Interviewer: The target is a HEAT repeat domain-containing protein from Hyphomicrobiales: MKQAGSAATQVELARRAHVTELFNRAAGQLGDGQLEVRLAAIYVLREIGRDFPDLADPVFELLQAHLRERRSRYEESEPPIDVRAIVETLRMRIAADEPSGEF

The starting nanobody, numbered sequentially along its chain, is: QVQLVESGGGSVQAGGSLRLSCVASGDILDFFLVGWFRQAPGKEREGVAALYILVGLTYYADSVKGRFTVSLDNAKNTVYLQMNSLKPEDTALYYCAAKKSPRNTRRPEETYAYWGQGTQVTVSA

Here is the predicted structure of the unmutated complex.
């Protein structure tokens, strides 16, 4: 039951459990009625996806689904700031995954 | 379940233009990436252009950069490939393809789960 590992392994497991809790909370906050709450959730999710590679796909899929629900095409018109933050976050992930472009 | 249907191919003289259409039977906004590929007789299929549907990023092969433009018309559930300044070497069967997930493989063409039947483009000298 208890993991018999190094101190570094135990620290990583505790960190992992904490970030999963943060992910769940931020996911719920994406639908909040207050813009500042939604925006904070987007930035938390961005950080989680950057720092925890196994959560990068879940974060991307969550943000993409939320963007699609907002009927958010990227346009030259002025989308809301939280929509722009999501688009920027998704573009950052795409650039990191395929620096030279993708087919 | 979702189907992609290409149209707009044809014959044109060098220097001419064609616009290809890729119509999705389902909601095109469900896709992550839509790409255009082409295959000339005796050659391997190659990527031509790609559009990240929700975020608007585009990529082009060096051989078509500046001449081809990919775009989305969400109201018509359609991705276009505008081909200008066509050359005989652009002669090929053109395919529309799409994927719903950012999951990458070392063979990008293998990550695309949805393919159209192709539309022929023939450019005469």

Designer: Every structure and binding effect here is a model's prediction, and none is an experimental finding.

Interviewer: How would L57G change the interaction with the target?

Designer: It is predicted to weaken it. Leu57, in the binder's CDR2 loop, rests against the target's Arg91 and Ile94. Glycine has no side chain and only grazes Arg91, so lost packing is the likely cost. The starting design remains the template, the best so far.

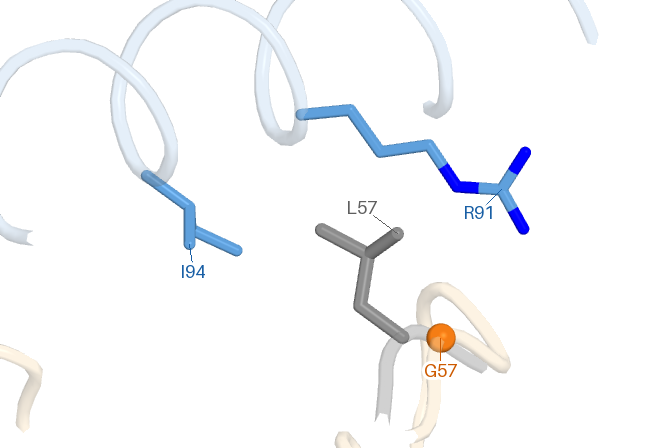
Close-up of L57G, with the old side chain in gray, the new residue in orange, and target Arg91 and Ile94 in blue. These views use one predicted model apiece and draw its polar contacts as dashes; the text follows the consensus of the predictions, so the two can differ.

Interviewer: How would you describe the impact of L29S+L54N on binding?

Designer: Negative, by prediction, so neither is kept. In CDR1, Leu29 makes a backbone hydrogen bond to target Arg68, which serine scarcely reaches. In CDR2, Leu54 lies against target Gln64 and Arg68. Asparagine keeps Gln64 and makes a backbone hydrogen bond to target Arg71, but gives up Arg68. Binder Val55 also leaves target Val87. Either polar replacement could be responsible.

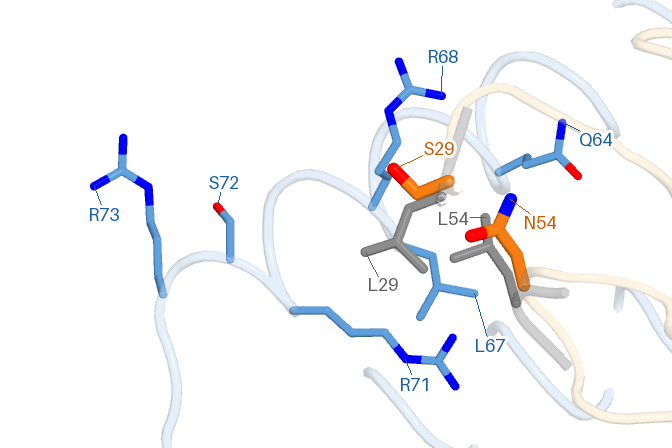
Close-up of L54N and L29S with target Gln64, Leu67, Arg68 and Arg71.

Interviewer: Does the N104R+P108G variant retain less affinity than the template?

Designer: No, it is predicted to hold more, and it becomes the template. Both CDR3 positions give up contacts: Asn104's hydrogen bond to target Glu98 and Pro108's packing against target Phe103. But the binder shifts, so its Phe32 meets target Gln64, while its Leu54 gains target Leu67 and a backbone hydrogen bond to Arg71. The benefit may come from that new seating, though neither mutation can be credited alone.

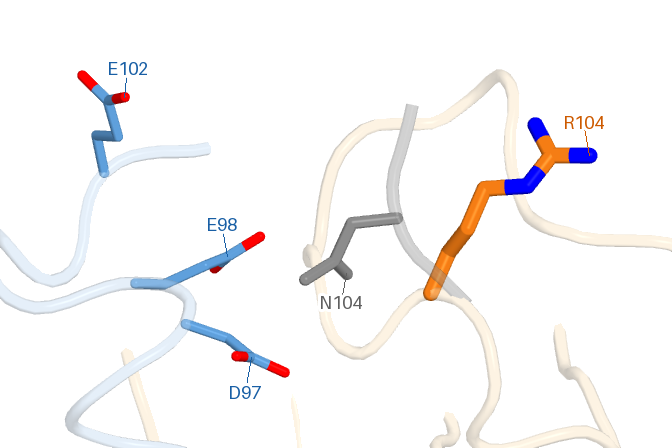
Close-up of N104R with target Asp97, Glu98 and Glu102.

Interviewer: Suppose I say T111S would impair recognition of the target. True?

Designer: Not true here; predicted recognition stays about steady. Neither threonine nor serine at this CDR3 position has a lasting contact with the target. The template keeps Thr111.

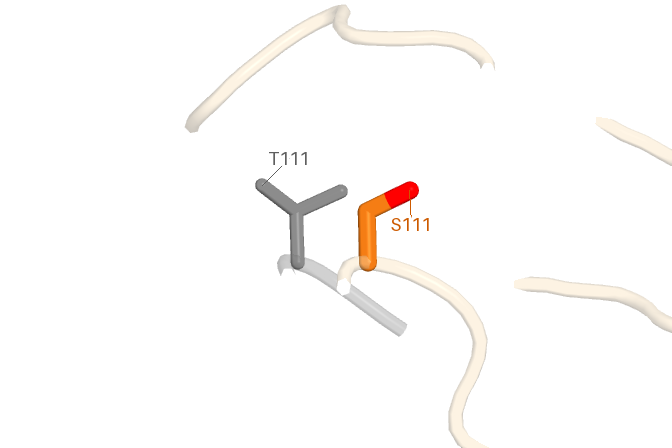
Close-up of T111S, with no target residue near enough to draw.

Interviewer: How would F32L+L57V change the interaction?

Designer: It likely wouldn't, according to the model. In CDR1, Leu32 keeps phenylalanine's contacts with target Phe60 and Gln64 but loses Ile94. The binder's Val57 covers target Arg91 and Ile94, as leucine does. These smaller hydrophobic side chains seem adequate together, but the template stays as it is.

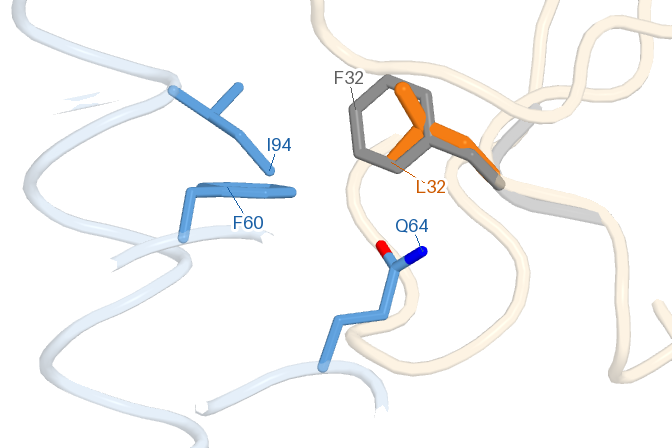
Close-up of F32L with target Phe60, Gln64 and Ile94.

Interviewer: What impact would F31L have on binding?

Designer: A positive one, the model predicts, and it is carried forward. Phe31 in CDR1 only brushes target Arg68, and leucine has no stable contact, so the effect looks indirect. Binder Thr105 now settles against target Phe60 and Ile94, and binder Leu54 trades packing on target Gln64 for Arg71. These gains may outweigh binder Phe32 leaving target Ile94 and binder Pro102 leaving target Glu61.

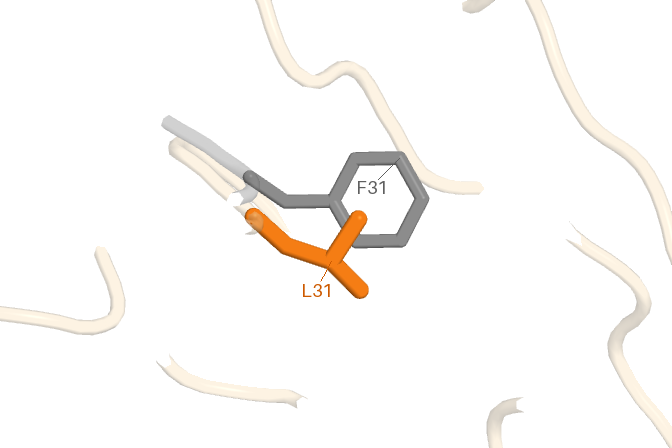
Close-up of F31L, with no target residue within drawing range.

Interviewer: Does the L57Y variant retain less affinity than this template?

Designer: Yes, far less in the prediction, so Leu57 stays. Tyrosine still touches target Ile94, but the binder moves. Its Thr105 loses target Phe60 and Ile94, and its Leu54 slips from target Arg71 back to Gln64, although its Tyr59 gains target Phe103. With glycine unfavorable and valine tolerated in a pair, I infer that position 57 suits a medium aliphatic side chain, and that the ring is too bulky.

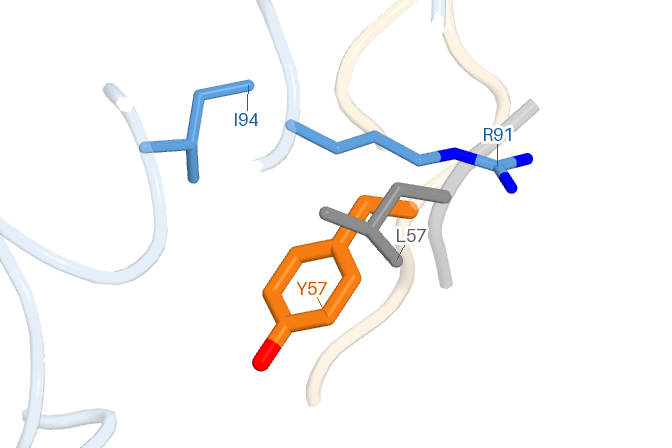
Close-up of L57Y with target Arg91 and Ile94.

Interviewer: E109P would impair recognition. True?

Designer: Not true; recognition is predicted to improve, and Pro109 joins the template. This CDR3 position has no persistent target contact before or after, but nearby Arg107 gains a hydrogen bond to the backbone of target Glu98. Proline restricts backbone motion, so it may hold the loop in a shape that presents that arginine well.

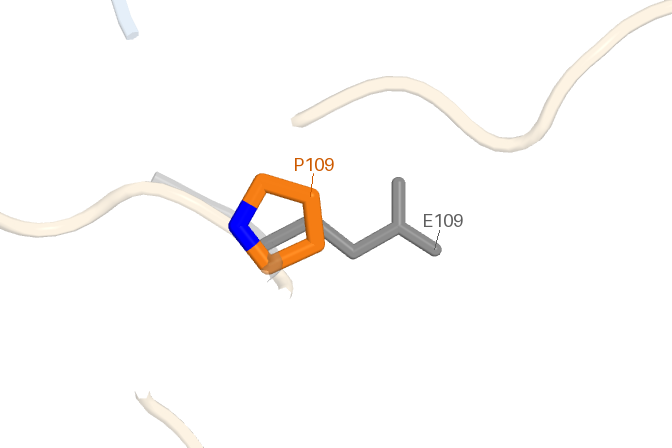
Close-up of E109P, with no target residue close enough to show.

Interviewer: How would K100G change the interaction?

Designer: The model expects about the same binding. Lys100 in CDR3 has no regular partner on the target, and neither does glycine, so there seems little to lose. It is not adopted.

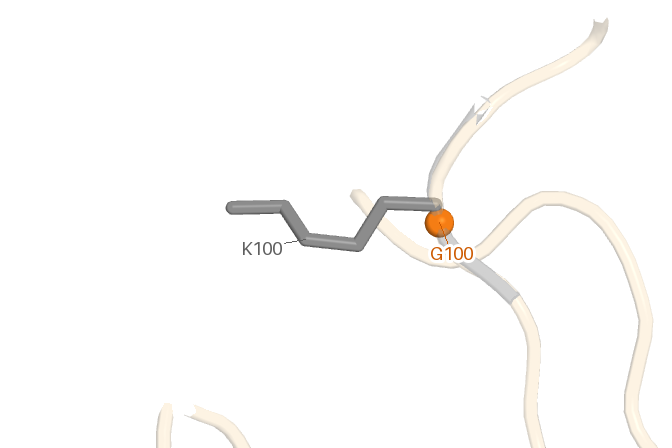
Close-up of K100G, with no target residue near enough to draw.

Interviewer: How would you describe the impact of T111S on the current template?

Designer: Negative in this prediction, so Thr111 stays. The position still sits off the target, yet two salt bridges disappear: binder Asp27 with target Arg68, and binder Arg103 with target Glu61. Binder Leu54 swaps packing on target Arg71 for Gln64, and binder Arg104 pairs with target Asp57 but nears the like-charged Arg93. The contacts don't explain how one methyl group does this. Still, a mutation that is neutral on one template can be costly on another.

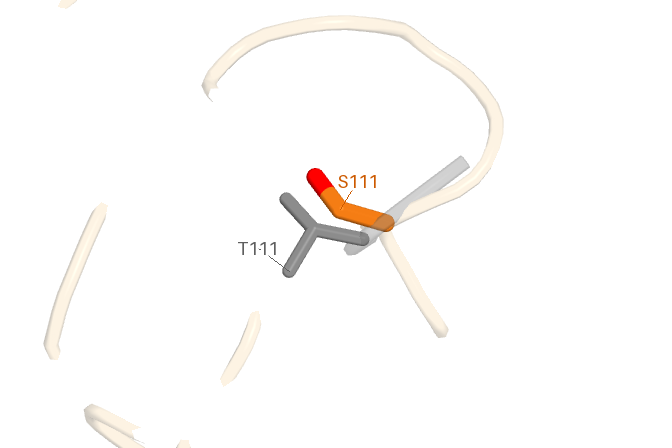
Close-up of T111S, with no target residue within drawing range.

Interviewer: Does Y59R+R107L retain less affinity than the template?

Designer: Yes, its computed affinity is lower, and the pair is dropped. Arg107 in CDR3 forms a salt bridge with target Glu98 and hydrogen bonds to the target's backbone at Glu98, Ser100 and Glu102. Leucine's side chain can do neither and simply leans on target Gly101 and Phe103. In CDR2, Arg59 replaces tyrosine's glancing contacts with packing on Gly101. Binder Asp27 and Leu29 also lose their bonds to target Arg68. I suspect the loss of Arg107's polar network, but this step doesn't isolate it.

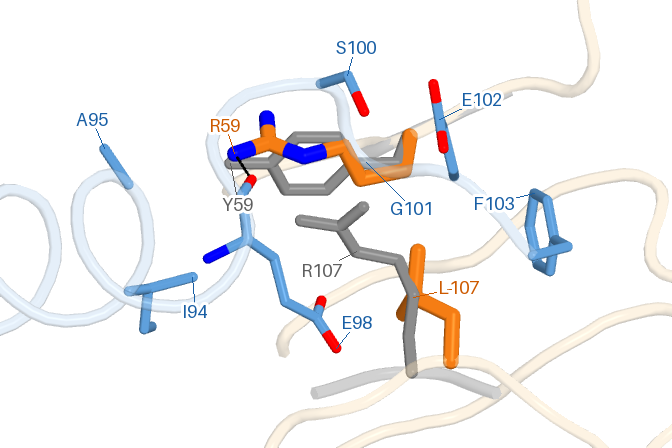
Close-up of R107L and Y59R with target residues including Glu98, Ser100, Gly101, Glu102 and Phe103.

Interviewer: Is it true that A113D would impair recognition?

Designer: No, modelled recognition holds about level. Alanine at this CDR3 position doesn't engage the target, and the added negative charge finds no partner there. The template is unchanged.

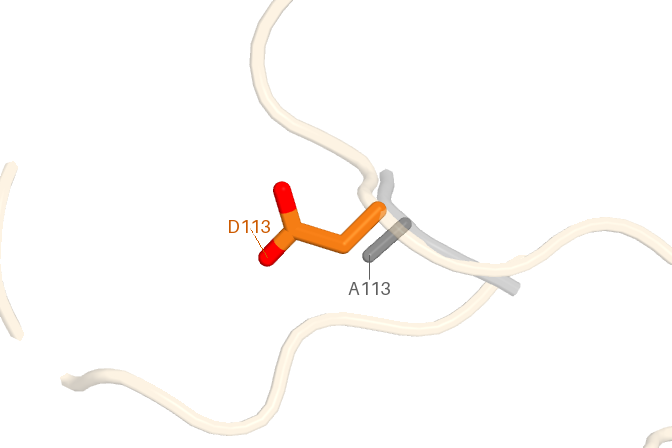
Close-up of A113D, with no target residue close enough to show.

Interviewer: How would P102V change the interaction?

Designer: Hardly at all, by prediction. Pro102 in CDR3 sits against target Phe60 and Gln64. Valine keeps both and also reaches Glu61. Either compact nonpolar residue appears to fit, and the template keeps proline.

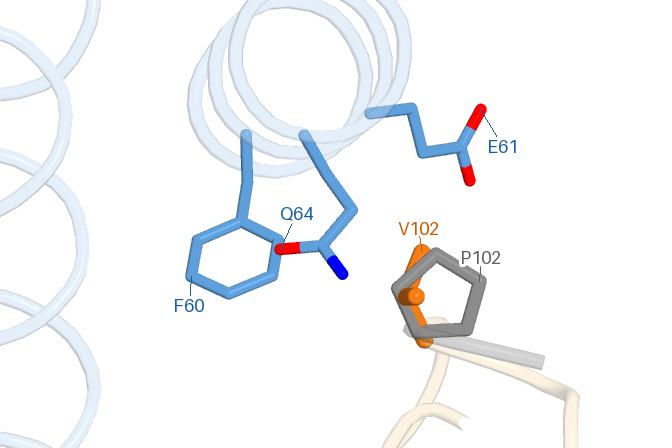
Close-up of P102V with target Phe60, Glu61 and Gln64.

Interviewer: What is the impact of combining K100G+A113D?

Designer: Negligible, the model suggests, as for each alone. Neither position gains a hold on the target. The salt bridge from binder Arg103 to target Glu61 is lost without evident cost, so it may be dispensable. The pair is not carried forward.

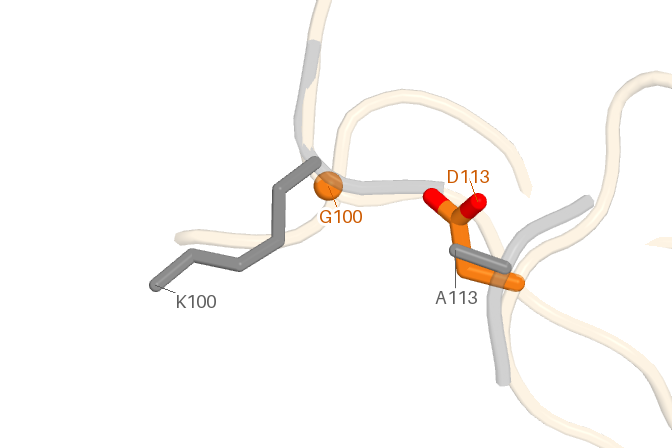
Close-up of K100G and A113D, with no target residue near enough to draw.

Interviewer: Does L29S alone retain less affinity than the template?

Designer: Yes, it is predicted to retain less, so Leu29 stays. Serine keeps the backbone hydrogen bond to target Arg68 but loses leucine's packing against it. Binder Asp27 and Asp30 lose their salt bridges to that arginine, although the backbones of Asp30 and Leu31 now bond to it. Binder Leu54 again exchanges packing on target Arg71 for Gln64. Leu29 may help position Arg68 where the aspartates can reach it.

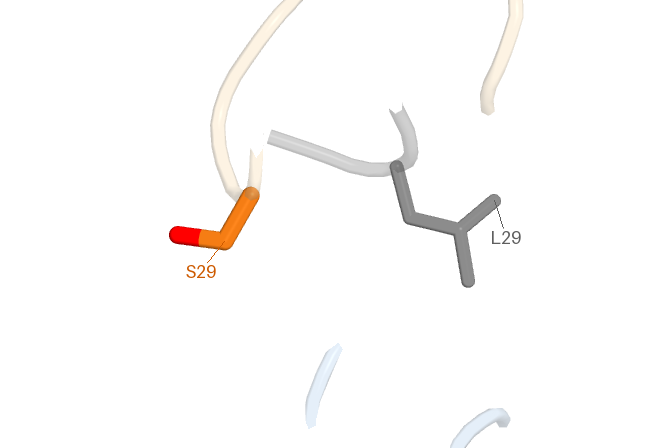
Close-up of L29S, with the old binder laid onto the new pose and no target residue near enough to draw.

Interviewer: L54G+G56A would impair recognition. True?

Designer: True, predicted recognition is greatly impaired, and both are discarded. In CDR2, Gly54 keeps the backbone hydrogen bond to target Arg71 but loses all of leucine's packing against Leu67, Arg68 and Arg71. Binder Ala56, like the glycine before it, only skims target Arg91. Binder Asp27 and Leu29 also let go of Arg68, while binder Pro102 gains target Glu61. Removing Leu54 is the likelier cause, though Ala56 could contribute.

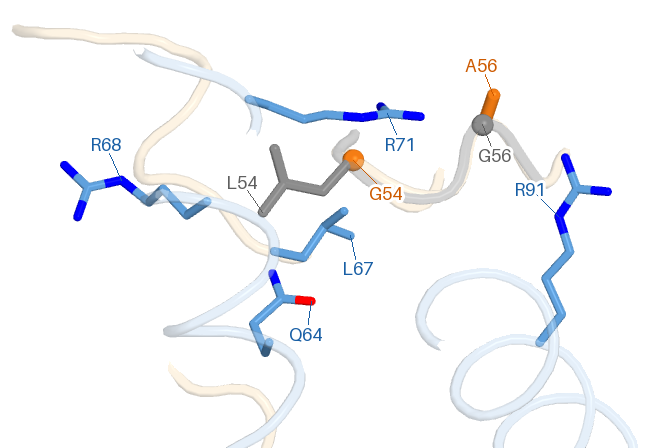
Close-up of L54G and G56A with target Gln64, Leu67, Arg68, Arg71 and Arg91.

Interviewer: Which design comes out best overall?

Designer: The one carrying F31L+N104R+P108G+E109P. It is predicted to bind far better than the start, with a confidently modelled interface. Its sequence is: QVQLVESGGGSVQAGGSLRLSCVASGDILDLFLVGWFRQAPGKEREGVAALYILVGLTYYADSVKGRFTVSLDNAKNTVYLQMNSLKPEDTALYYCAAKKSPRRTRRGPETYAYWGQGTQVTVSA

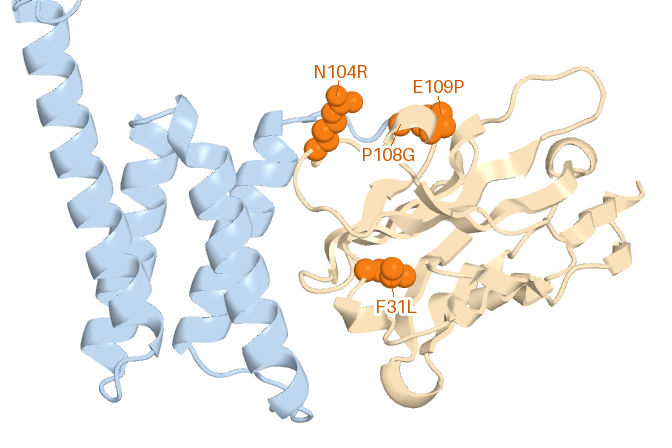
The whole final complex, with the target in pale blue, the binder in pale orange and the side chains that differ from the start as orange spheres.

Interviewer: What does this target want from a binder?

Designer: The predictions favor hydrophobic packing along its helices, supported by charge pairs. Around target Arg68, they favor binder Leu29 flanked by the acidic Asp27 and Asp30. In CDR2, they favor Leu54 against target Leu67, Arg68 and Arg71, Val55 against target Val87, Leu90 and Arg91, and a medium aliphatic residue at 57 against target Arg91 and Ile94. Arginine has a hydrocarbon stem, which may be why nonpolar partners suit this charged surface.

Target Phe60 is covered by binder Phe32, Pro102 and Thr105, with some nonpolar substitution tolerated at 32 and 102. The target's loop from Glu98 to Phe103 is held by binder Arg107, which offers both positive charge and hydrogen bond donors.

The predictions argue against small or polar replacements at 29 and 54, glycine or tyrosine at 57, and leucine at 107, though the evidence for 54 and 107 comes only from paired mutations. They also reward attention to the loop residues behind the interface: none of the retained mutations makes a steady target contact, and they appear to help by changing how other residues meet the target.